# Residue swaps in a nanobody against a cyanobacterial response regulator

The target was a response regulator from Cyanophyceae.

Target sequence: MSFSAAFPLQTSQVSSIRILLVEDDPTSRLLLHDYLSHLGYVVCSILSGDNFFPTLNQFCPHLVLLDLKLPKVDGYTLLRDLRQNSAWQHIPVVVVSAYAFKADQQRAFDLGASHYLVKPIDLNVLHQVIAEHLFYTLV

Starting nanobody, numbered sequentially along the chain: EVQLVESGGGVVQPGGSLRLSCVASRITISDLPMAWYRQTPGNQRDWLATIKDEARIKYADSVKGRFTVSRDNAKNTVYLQMNSLRPEDTALYYCRDFRNNYWGQGTLVTVSS

Co-folded model of the target and the binder:
């Protein structure tokens, strides 16, 4: 699948873009799901890590938004496991976390995070980060 | 193993200039989209500029007109020329390979009198 040479992505180009949102907090999950859907993305959201890999296989997302604090399976483990799997290792993963210290961010990058956003999320920044990662990873 | 190594950081006065270099090893970057980011303590890494090829270069509004990204394929290196530096440009600067998701370790730039 290829995008137009136009830079950055246009609103019409996002209608086929699939985003997987992994967030256990119901308020945040609803807000982010609704925001991204309003922008035209196709959004699937899950609240726990135990459905993560089956959902990847079924939904085939172009990008993952991953909260590191999840019930049952920690997000660092999911990130590591995703990066070790040849079928999914190229999917951009944008980590979303309340932890702002450099060491926390560096740990996520060492495990293969594409980017790291510190809560509370600026929605305009989120949109920009998603667009930048989709433009460069889908060519 | 693939490495991106930033250099050229240092201390400079406001209004000054620096050129940062990002040298890649064990990967050829001539066809890769490469980017520069910066980070201040307690914040996420902020995007500054991306070079996909000579015709496709994009800059963040905060640095447009002051910073220039370029590439030297013979040296497997990406550069960030920073002019008219301001104290708010003080940060750790990172190079990134977007396609393969590699980051450098960063080079520190301090703009202070």
């Amino acid at each position: 699948m290829s995008f137009s040479a136009a830079f950055p992505l246009q609103t019409s180009q996002v209608s086929s873009i699939r985003i997987l949102l992994v967030e256990d907090d119901p308020t945040s999950r609803l807000l982010l799901h609704d925001y991204l859907s309003h922008l035209g993305y196709v959004v699937c959201s899950i609240l726990s890590g135990d459905n993560f890999f089956p959902t990847l296989n079924q939904f085939c997302p172009h990008l993952v938004l991953l909260d590191l604090k999840l019930p049952k399976v920690d997000g660092y483990t999911l990130l590591r496991d995703l990066r070790q799997n040849s079928a999914w290792q190229h999917i951009p993963v944008v980590v979303v976390s309340a932890y702002a210290f450099k060491a926390d961010q560096q740990r996520a990058f060492d495990l293969g995070a594409s980017h790291y956003l510190v809560k509370p999320i600026d929605l305009n920044v989120l949109h920009q980060v998603i667009a930048e990662h989709l433009f460069y990873t889908l060519v | 193993e693939v490495q991106l190594v930033e250099s050229g950081g240092g201390v400079v006065q406001p209004g000054g200039s620096l050129r940062l270099s990002c040298v890649a090893s064990r990967i050829t970057i001539s066809d890769l989209p490469m980017a520069w980011y910066r980070q201040t303590p307690g914040n996420q890494r902020d995007w500054l500029a991306t070079i996909k090829d000579e015709a496709r270069i994009k800059y963040a509004d905060s640095v447009k007109g002051r910073f220039t990204v370029s590439r030297d394929n013979a040296k497997n290196t990406v550069y960030l020329q920073m002019n008219s530096l301001r104290p708010e440009d003080t940060a750790l600067y990172y190079c990134r390979d977007f396609r393969n998701n590699y980051w450098g370790q960063g080079t520190l730039v301090t703009v202070s009198s």

All structures and binding effects described here were computed, not measured.

## 1. Lys58Met

Given Lys58Met, the model expected diminished binding, so the starting nanobody remained the parent. Lys58, in CDR2, only grazed target Phe7 and Pro8. Methionine kept a long side chain but removed the charge, and the complex could no longer be modelled reliably. Such marginal contacts did not explain the loss.

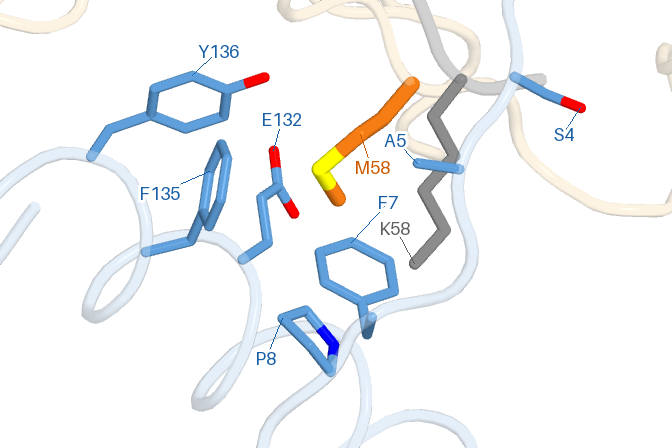
Lys58Met, with the old side chain in gray, the new in orange, and target residues including Phe7, Pro8 and Phe135 in blue. Here and below, any dashes link polar atoms that lie close in one sampled model; only those that persist from model to model count as bonds in the text.

## 2. Lys58Leu

Applied to the parent, Lys58Leu was predicted to disfavor binding and was dropped. This design also had no dependable placement on the target. Although target Phe7 and Pro8 are nonpolar, a branched hydrocarbon apparently could not replace the lysine beside them.

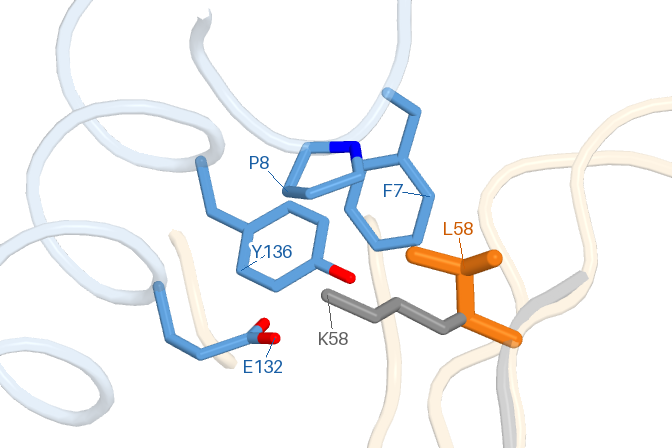
Lys58Leu overlaid on the parent's pose, with target Phe7, Pro8, Glu132 and Tyr136.

## 3. Lys58Phe/Phe98Asn

Engagement with the target likely faded in the Lys58Phe/Phe98Asn design, which was not kept. It removed both the lysine near target Phe7 and the CDR3 ring that had rested against target His133 and Tyr136. The new contacts were uncertain, and either swap could have been responsible.

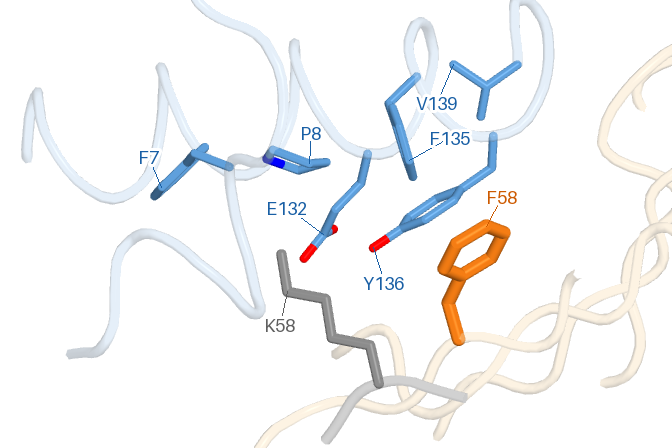
Lys58Phe with target residues including Phe7, Pro8, Phe135 and Tyr136.

## 4. Arg56Gln

Predicted binding after Arg56Gln was greatly improved, and this design became the parent. Neither side chain at this CDR2 position touched the target consistently, but contacts appeared elsewhere. Binder Gln44 hydrogen-bonded to the backbone of target Val118, while binder Trp47 and Lys58 settled against target Ala6 and Phe135, respectively. The benefit therefore seemed indirect, perhaps because removing a long, charged side chain let the nanobody seat differently.

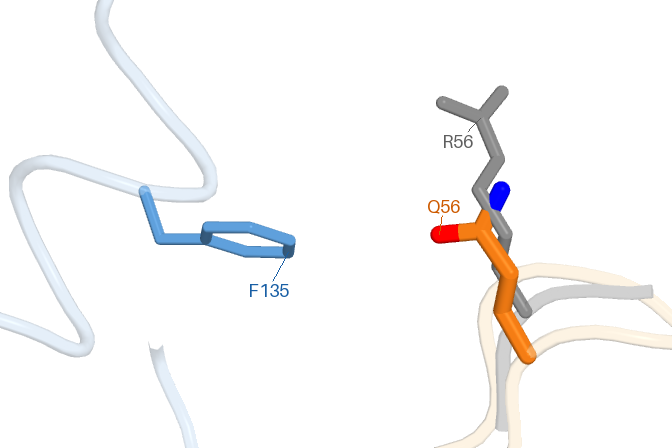
Arg56Gln with target Phe135.

## 5. Phe98Tyr/Asn101His

With Phe98Tyr/Asn101His, the model expected improved binding, and both CDR3 swaps were carried forward. Tyr98 preserved the ring's packing against target Glu132, His133 and Tyr136 and added a hydrogen bond to Glu132, whose carboxylate is a natural partner for a hydroxyl.

Asn101 had hydrogen-bonded to the backbone of target Gly112. The larger His101 instead lay against target Arg83, His90, Pro92 and Ser114, bonding to Ser114 and the His90 backbone. Nearby, binder Trp103 gained a bond to the backbone of target Ala113, and binder Arg96 shifted its packing from target His133 to Ser114. This design could not apportion the benefit between the swaps.

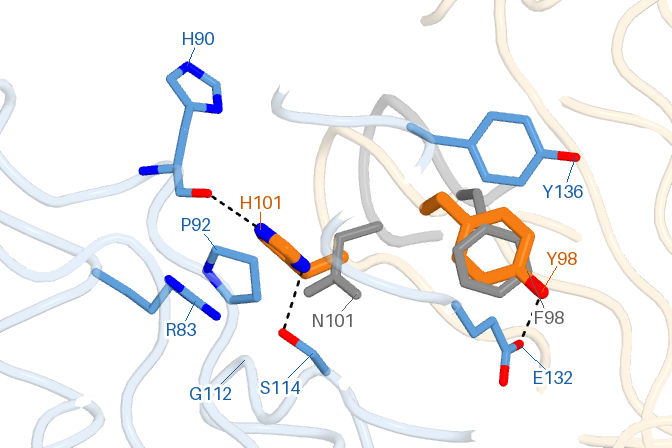
Phe98Tyr/Asn101His with target residues including His90, Ser114, Glu132 and Tyr136.

## 6. Thr50Ala

Introduced into the parent, Thr50Ala favored binding in the model and was retained. Both threonine and alanine at this CDR2 position contacted target Tyr136, although binder Lys52 lost its contact with that ring. A methyl group apparently sufficed, and may have fitted beside the tyrosine more easily than a branched, polar side chain.

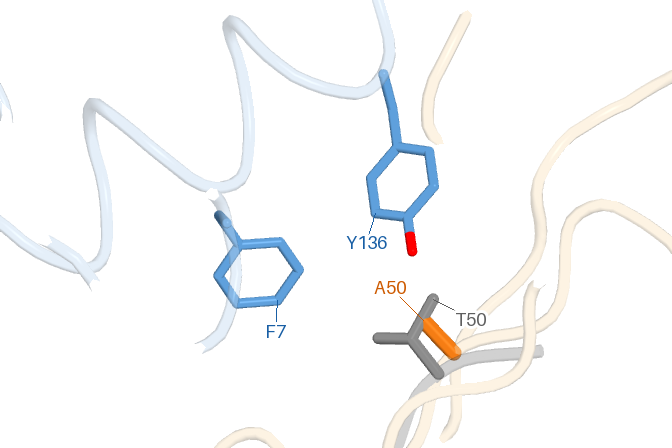
Thr50Ala with target Phe7 and Tyr136.

## 7. Tyr59Arg/Arg96Lys

The Tyr59Arg/Arg96Lys design likely engaged the target more strongly, and it became the parent. Position 59, in CDR2, made no persistent contact before or after. In CDR3, Lys96 reproduced the arginine's hydrogen bonds to target His133 and the Ser114 backbone. Binder Arg99 and Trp103 lost bonds to the backbones of target Tyr136 and Ser114, respectively. The contacts did not account for the gain, and neither swap was tested alone.

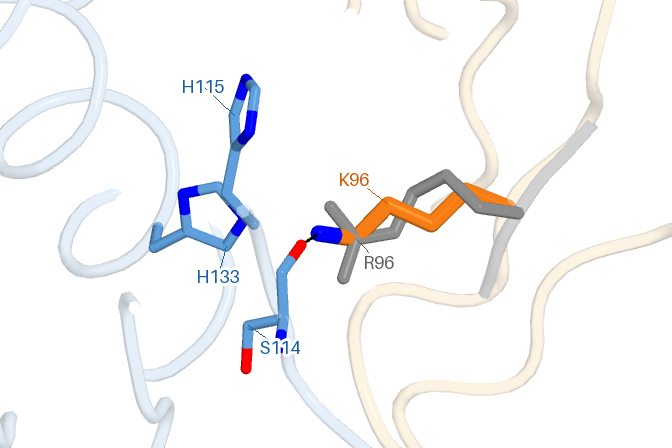
Arg96Lys with target Ser114, His115 and His133.

## 8. Tyr98Ile

Computed binding after Tyr98Ile was sharply reduced, and the tyrosine stayed. Isoleucine still touched target Tyr136 but lost the packing against Glu132 and His133 and the hydrogen bond to Glu132. Binder Arg99 also lost its backbone bond to target His90, while binder Lys52 regained contact with target Tyr136. Hydrophobicity alone seemed insufficient against this target helix without the ring's reach and polar tip.

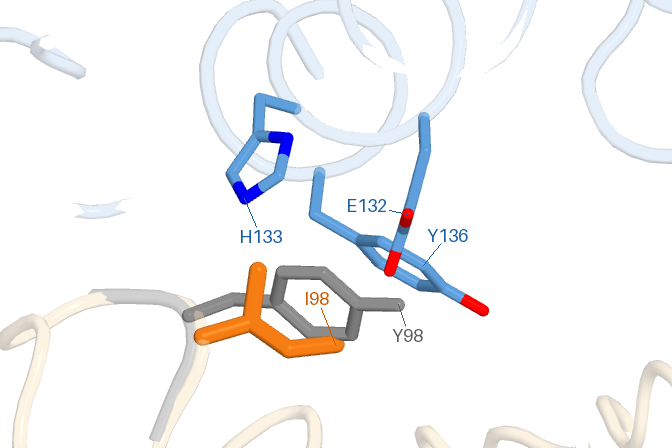
Tyr98Ile with target Glu132, His133 and Tyr136.

## 9. Lys96Ile

Given Lys96Ile, the model expected much weaker binding, and the swap was rejected. No reliable complex emerged. An isoleucine side chain cannot form the hydrogen bonds that lysine and arginine had made to target His133 and the Ser114 backbone, which suggested a need for a long hydrogen-bond donor here.

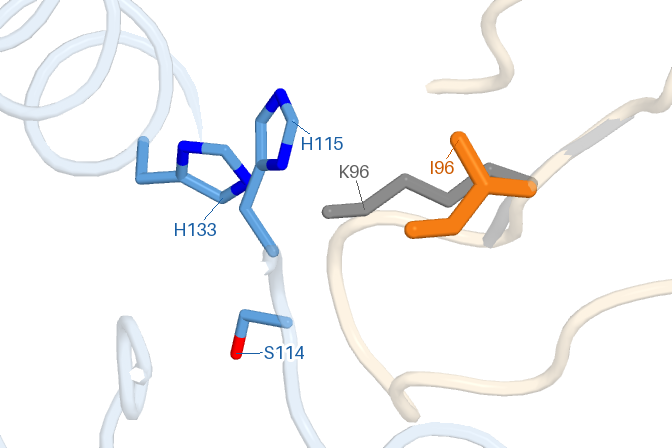
Lys96Ile overlaid on the parent's pose, with target Ser114, His115 and His133.

## 10. His101Asn

Applied to the parent, the reversion His101Asn was predicted to be roughly neutral, and histidine was kept. Asparagine retained contact with target Arg83 and Ser114, including the Ser114 hydrogen bond, but gave up His90 and Pro92. Those extra loop contacts apparently added little. This pointed to Tyr98 as the likelier source of the gain in design 5, although the surrounding sequence had since changed.

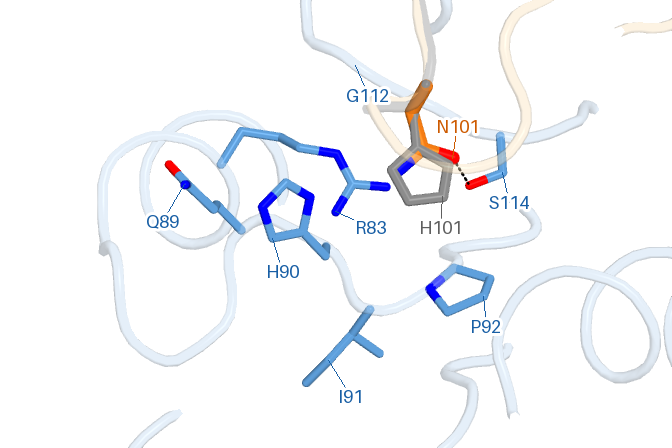
His101Asn with target residues including Arg83, His90, Pro92 and Ser114.

## 11. Pro33Asp/Arg99Asn

Engagement likely fell steeply with Pro33Asp/Arg99Asn, and the parent was unchanged. Pro33, in CDR1, had lain against target Tyr136, and Arg99, in CDR3, had made a backbone hydrogen bond to target His90. The new binding geometry was unresolved. Replacing a rigid, nonpolar ring with a carboxylate beside Tyr136 may have been costly, but its effect could not be separated from that of Arg99Asn.

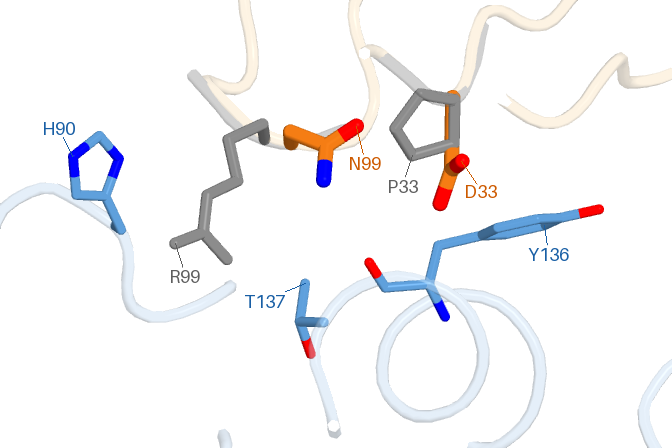
Pro33Asp/Arg99Asn overlaid on the parent's pose, with target His90, Tyr136 and Thr137.

## 12. Ala50Gln

Predicted binding after Ala50Gln was greatly reduced, so alanine was retained. Glutamine kept the packing against target Tyr136, added a hydrogen bond to it and reached target Phe7. However, binder Arg45 and Tyr98 lost their hydrogen bonds to target Gln106 and Glu132, respectively, and binder Lys58 lost contact with Phe7. Together with design 6, this suggested a tight space in which extra bulk disturbed the wider interface.

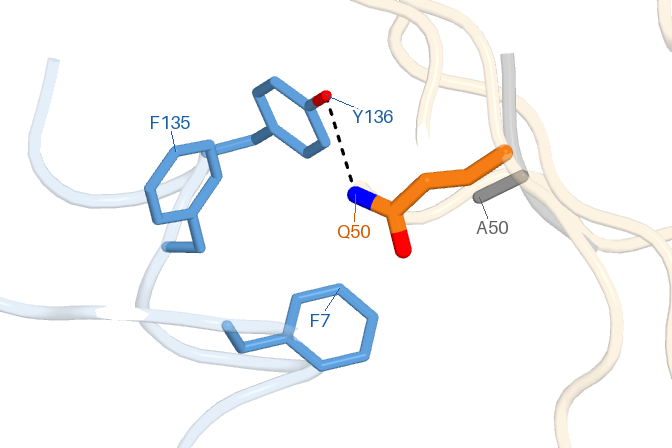
Ala50Gln with target Phe7, Phe135 and Tyr136.

## 13. Lys58Glu

For Lys58Glu, the model expected diminished binding, and the swap was discarded. In the parent, Lys58 now hydrogen-bonded to the backbone of target Ala6 and lay along Ala6, Phe7 and Phe135. Glutamate merely brushed target Ala6 and Tyr136, although binder Lys96 gained packing against target His133. The shorter, acidic side chain probably lacked both the reach and the hydrogen-bond donor that lysine supplied.

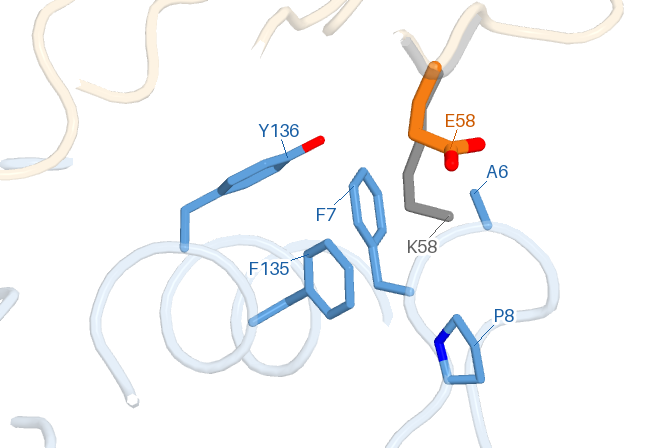
Lys58Glu with target residues including Ala6, Phe7, Phe135 and Tyr136.

## 14. Pro33Gly/Lys58Leu

Introduced into the parent, Pro33Gly/Lys58Leu strongly disfavored modelled binding and was not adopted. The nanobody could not be placed with confidence. Glycine removed the ring that had met target Tyr136 and may have loosened CDR1, while the leucine side chain could not bond to the backbone of target Ala6. Leucine had already been unfavorable in design 2, so glycine's share remained unknown.

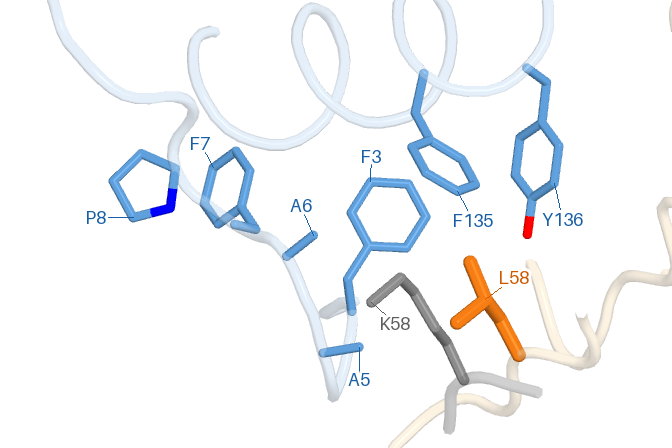
Lys58Leu with target residues including Ala6, Phe7, Phe135 and Tyr136.

## 15. Tyr98Trp/Arg99Pro

The Tyr98Trp/Arg99Pro design likely engaged the target far more weakly and was set aside. Its contacts could not be assigned reliably. Tryptophan was bulkier and lacked the hydroxyl suited to target Glu132, whereas proline constrained the CDR3 backbone where it had bonded to target His90. Either change could have disrupted the loop's fit.

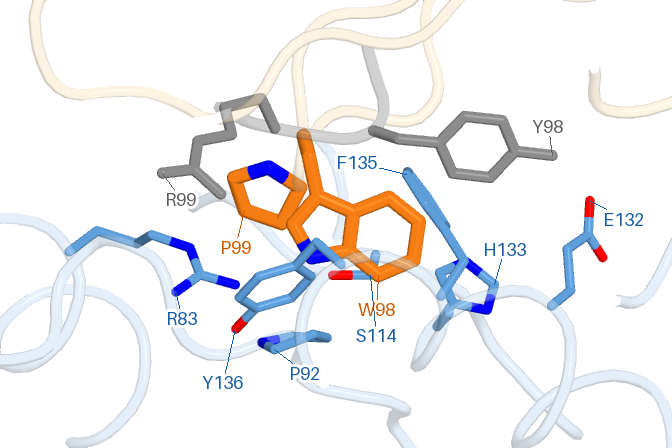
Tyr98Trp/Arg99Pro with target residues including Pro92, Glu132, His133 and Tyr136.

## 16. Pro33Glu/His101Tyr

Computed binding after Pro33Glu/His101Tyr was much reduced, and the parent stood. No trustworthy arrangement of the complex was obtained. An acid again replaced the proline beside target Tyr136, and tyrosine may have been too large for the histidine's site among target Arg83, His90, Pro92 and Ser114. Neither explanation was tested separately.

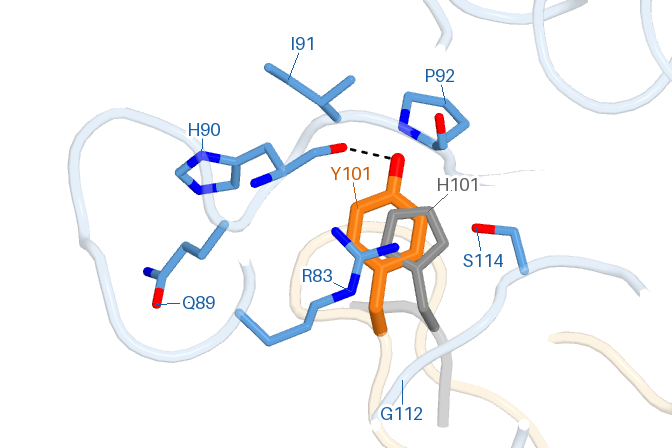
His101Tyr with target residues including Arg83, His90, Pro92 and Ser114.

## Final design and target preferences

Design 7 was the best overall, with far better predicted binding than the starting nanobody and a confidently modelled interface. It carried Thr50Ala/Arg56Gln/Tyr59Arg/Arg96Lys/Phe98Tyr/Asn101His.

Final sequence: EVQLVESGGGVVQPGGSLRLSCVASRITISDLPMAWYRQTPGNQRDWLAAIKDEAQIKRADSVKGRFTVSRDNAKNTVYLQMNSLRPEDTALYYCKDYRNHYWGQGTLVTVSS

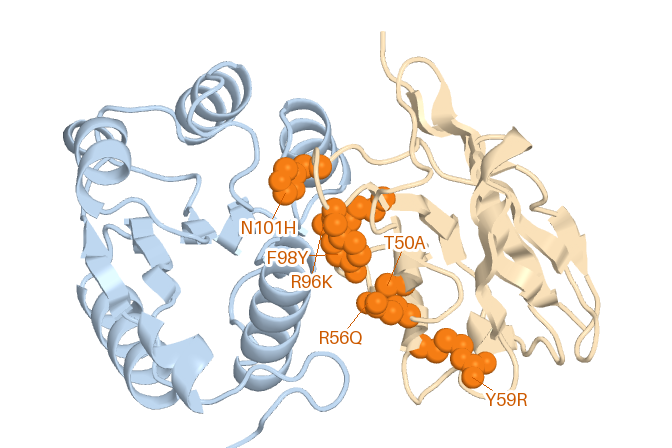
The final complex, with the target in pale blue, the binder in pale orange and side chains differing from the start as orange spheres.

Much of the modelled interface came from framework residues that were never varied. Binder Gln39 and Arg45 hydrogen-bonded to target Gln105 and Gln106, respectively, while binder Tyr37, Gln44 and Arg45 met the target strand from His115 to Val118. Binder Trp47 covered target Phe7 and Glu132, and binder Trp103 covered target Phe109 and Ser114.

In CDR3, the predictions favored tyrosine at 98, lying along the target helix and bonding to Glu132, and a long donor such as lysine at 96, bridging target Ser114 and His133. Position 101 accepted histidine or asparagine. In CDR2, they favored a small alanine at 50 against target Tyr136, lysine at 58 beside target Ala6, Phe7 and Phe135, and glutamine over arginine at 56 despite its lack of steady contact.

The predictions argued against isoleucine at 96 or 98, hydrophobic or acidic replacements at 58, and added bulk at 50, even when it made new contacts. They also supported keeping Pro33 and Arg99, though less firmly, because these were only changed alongside other swaps.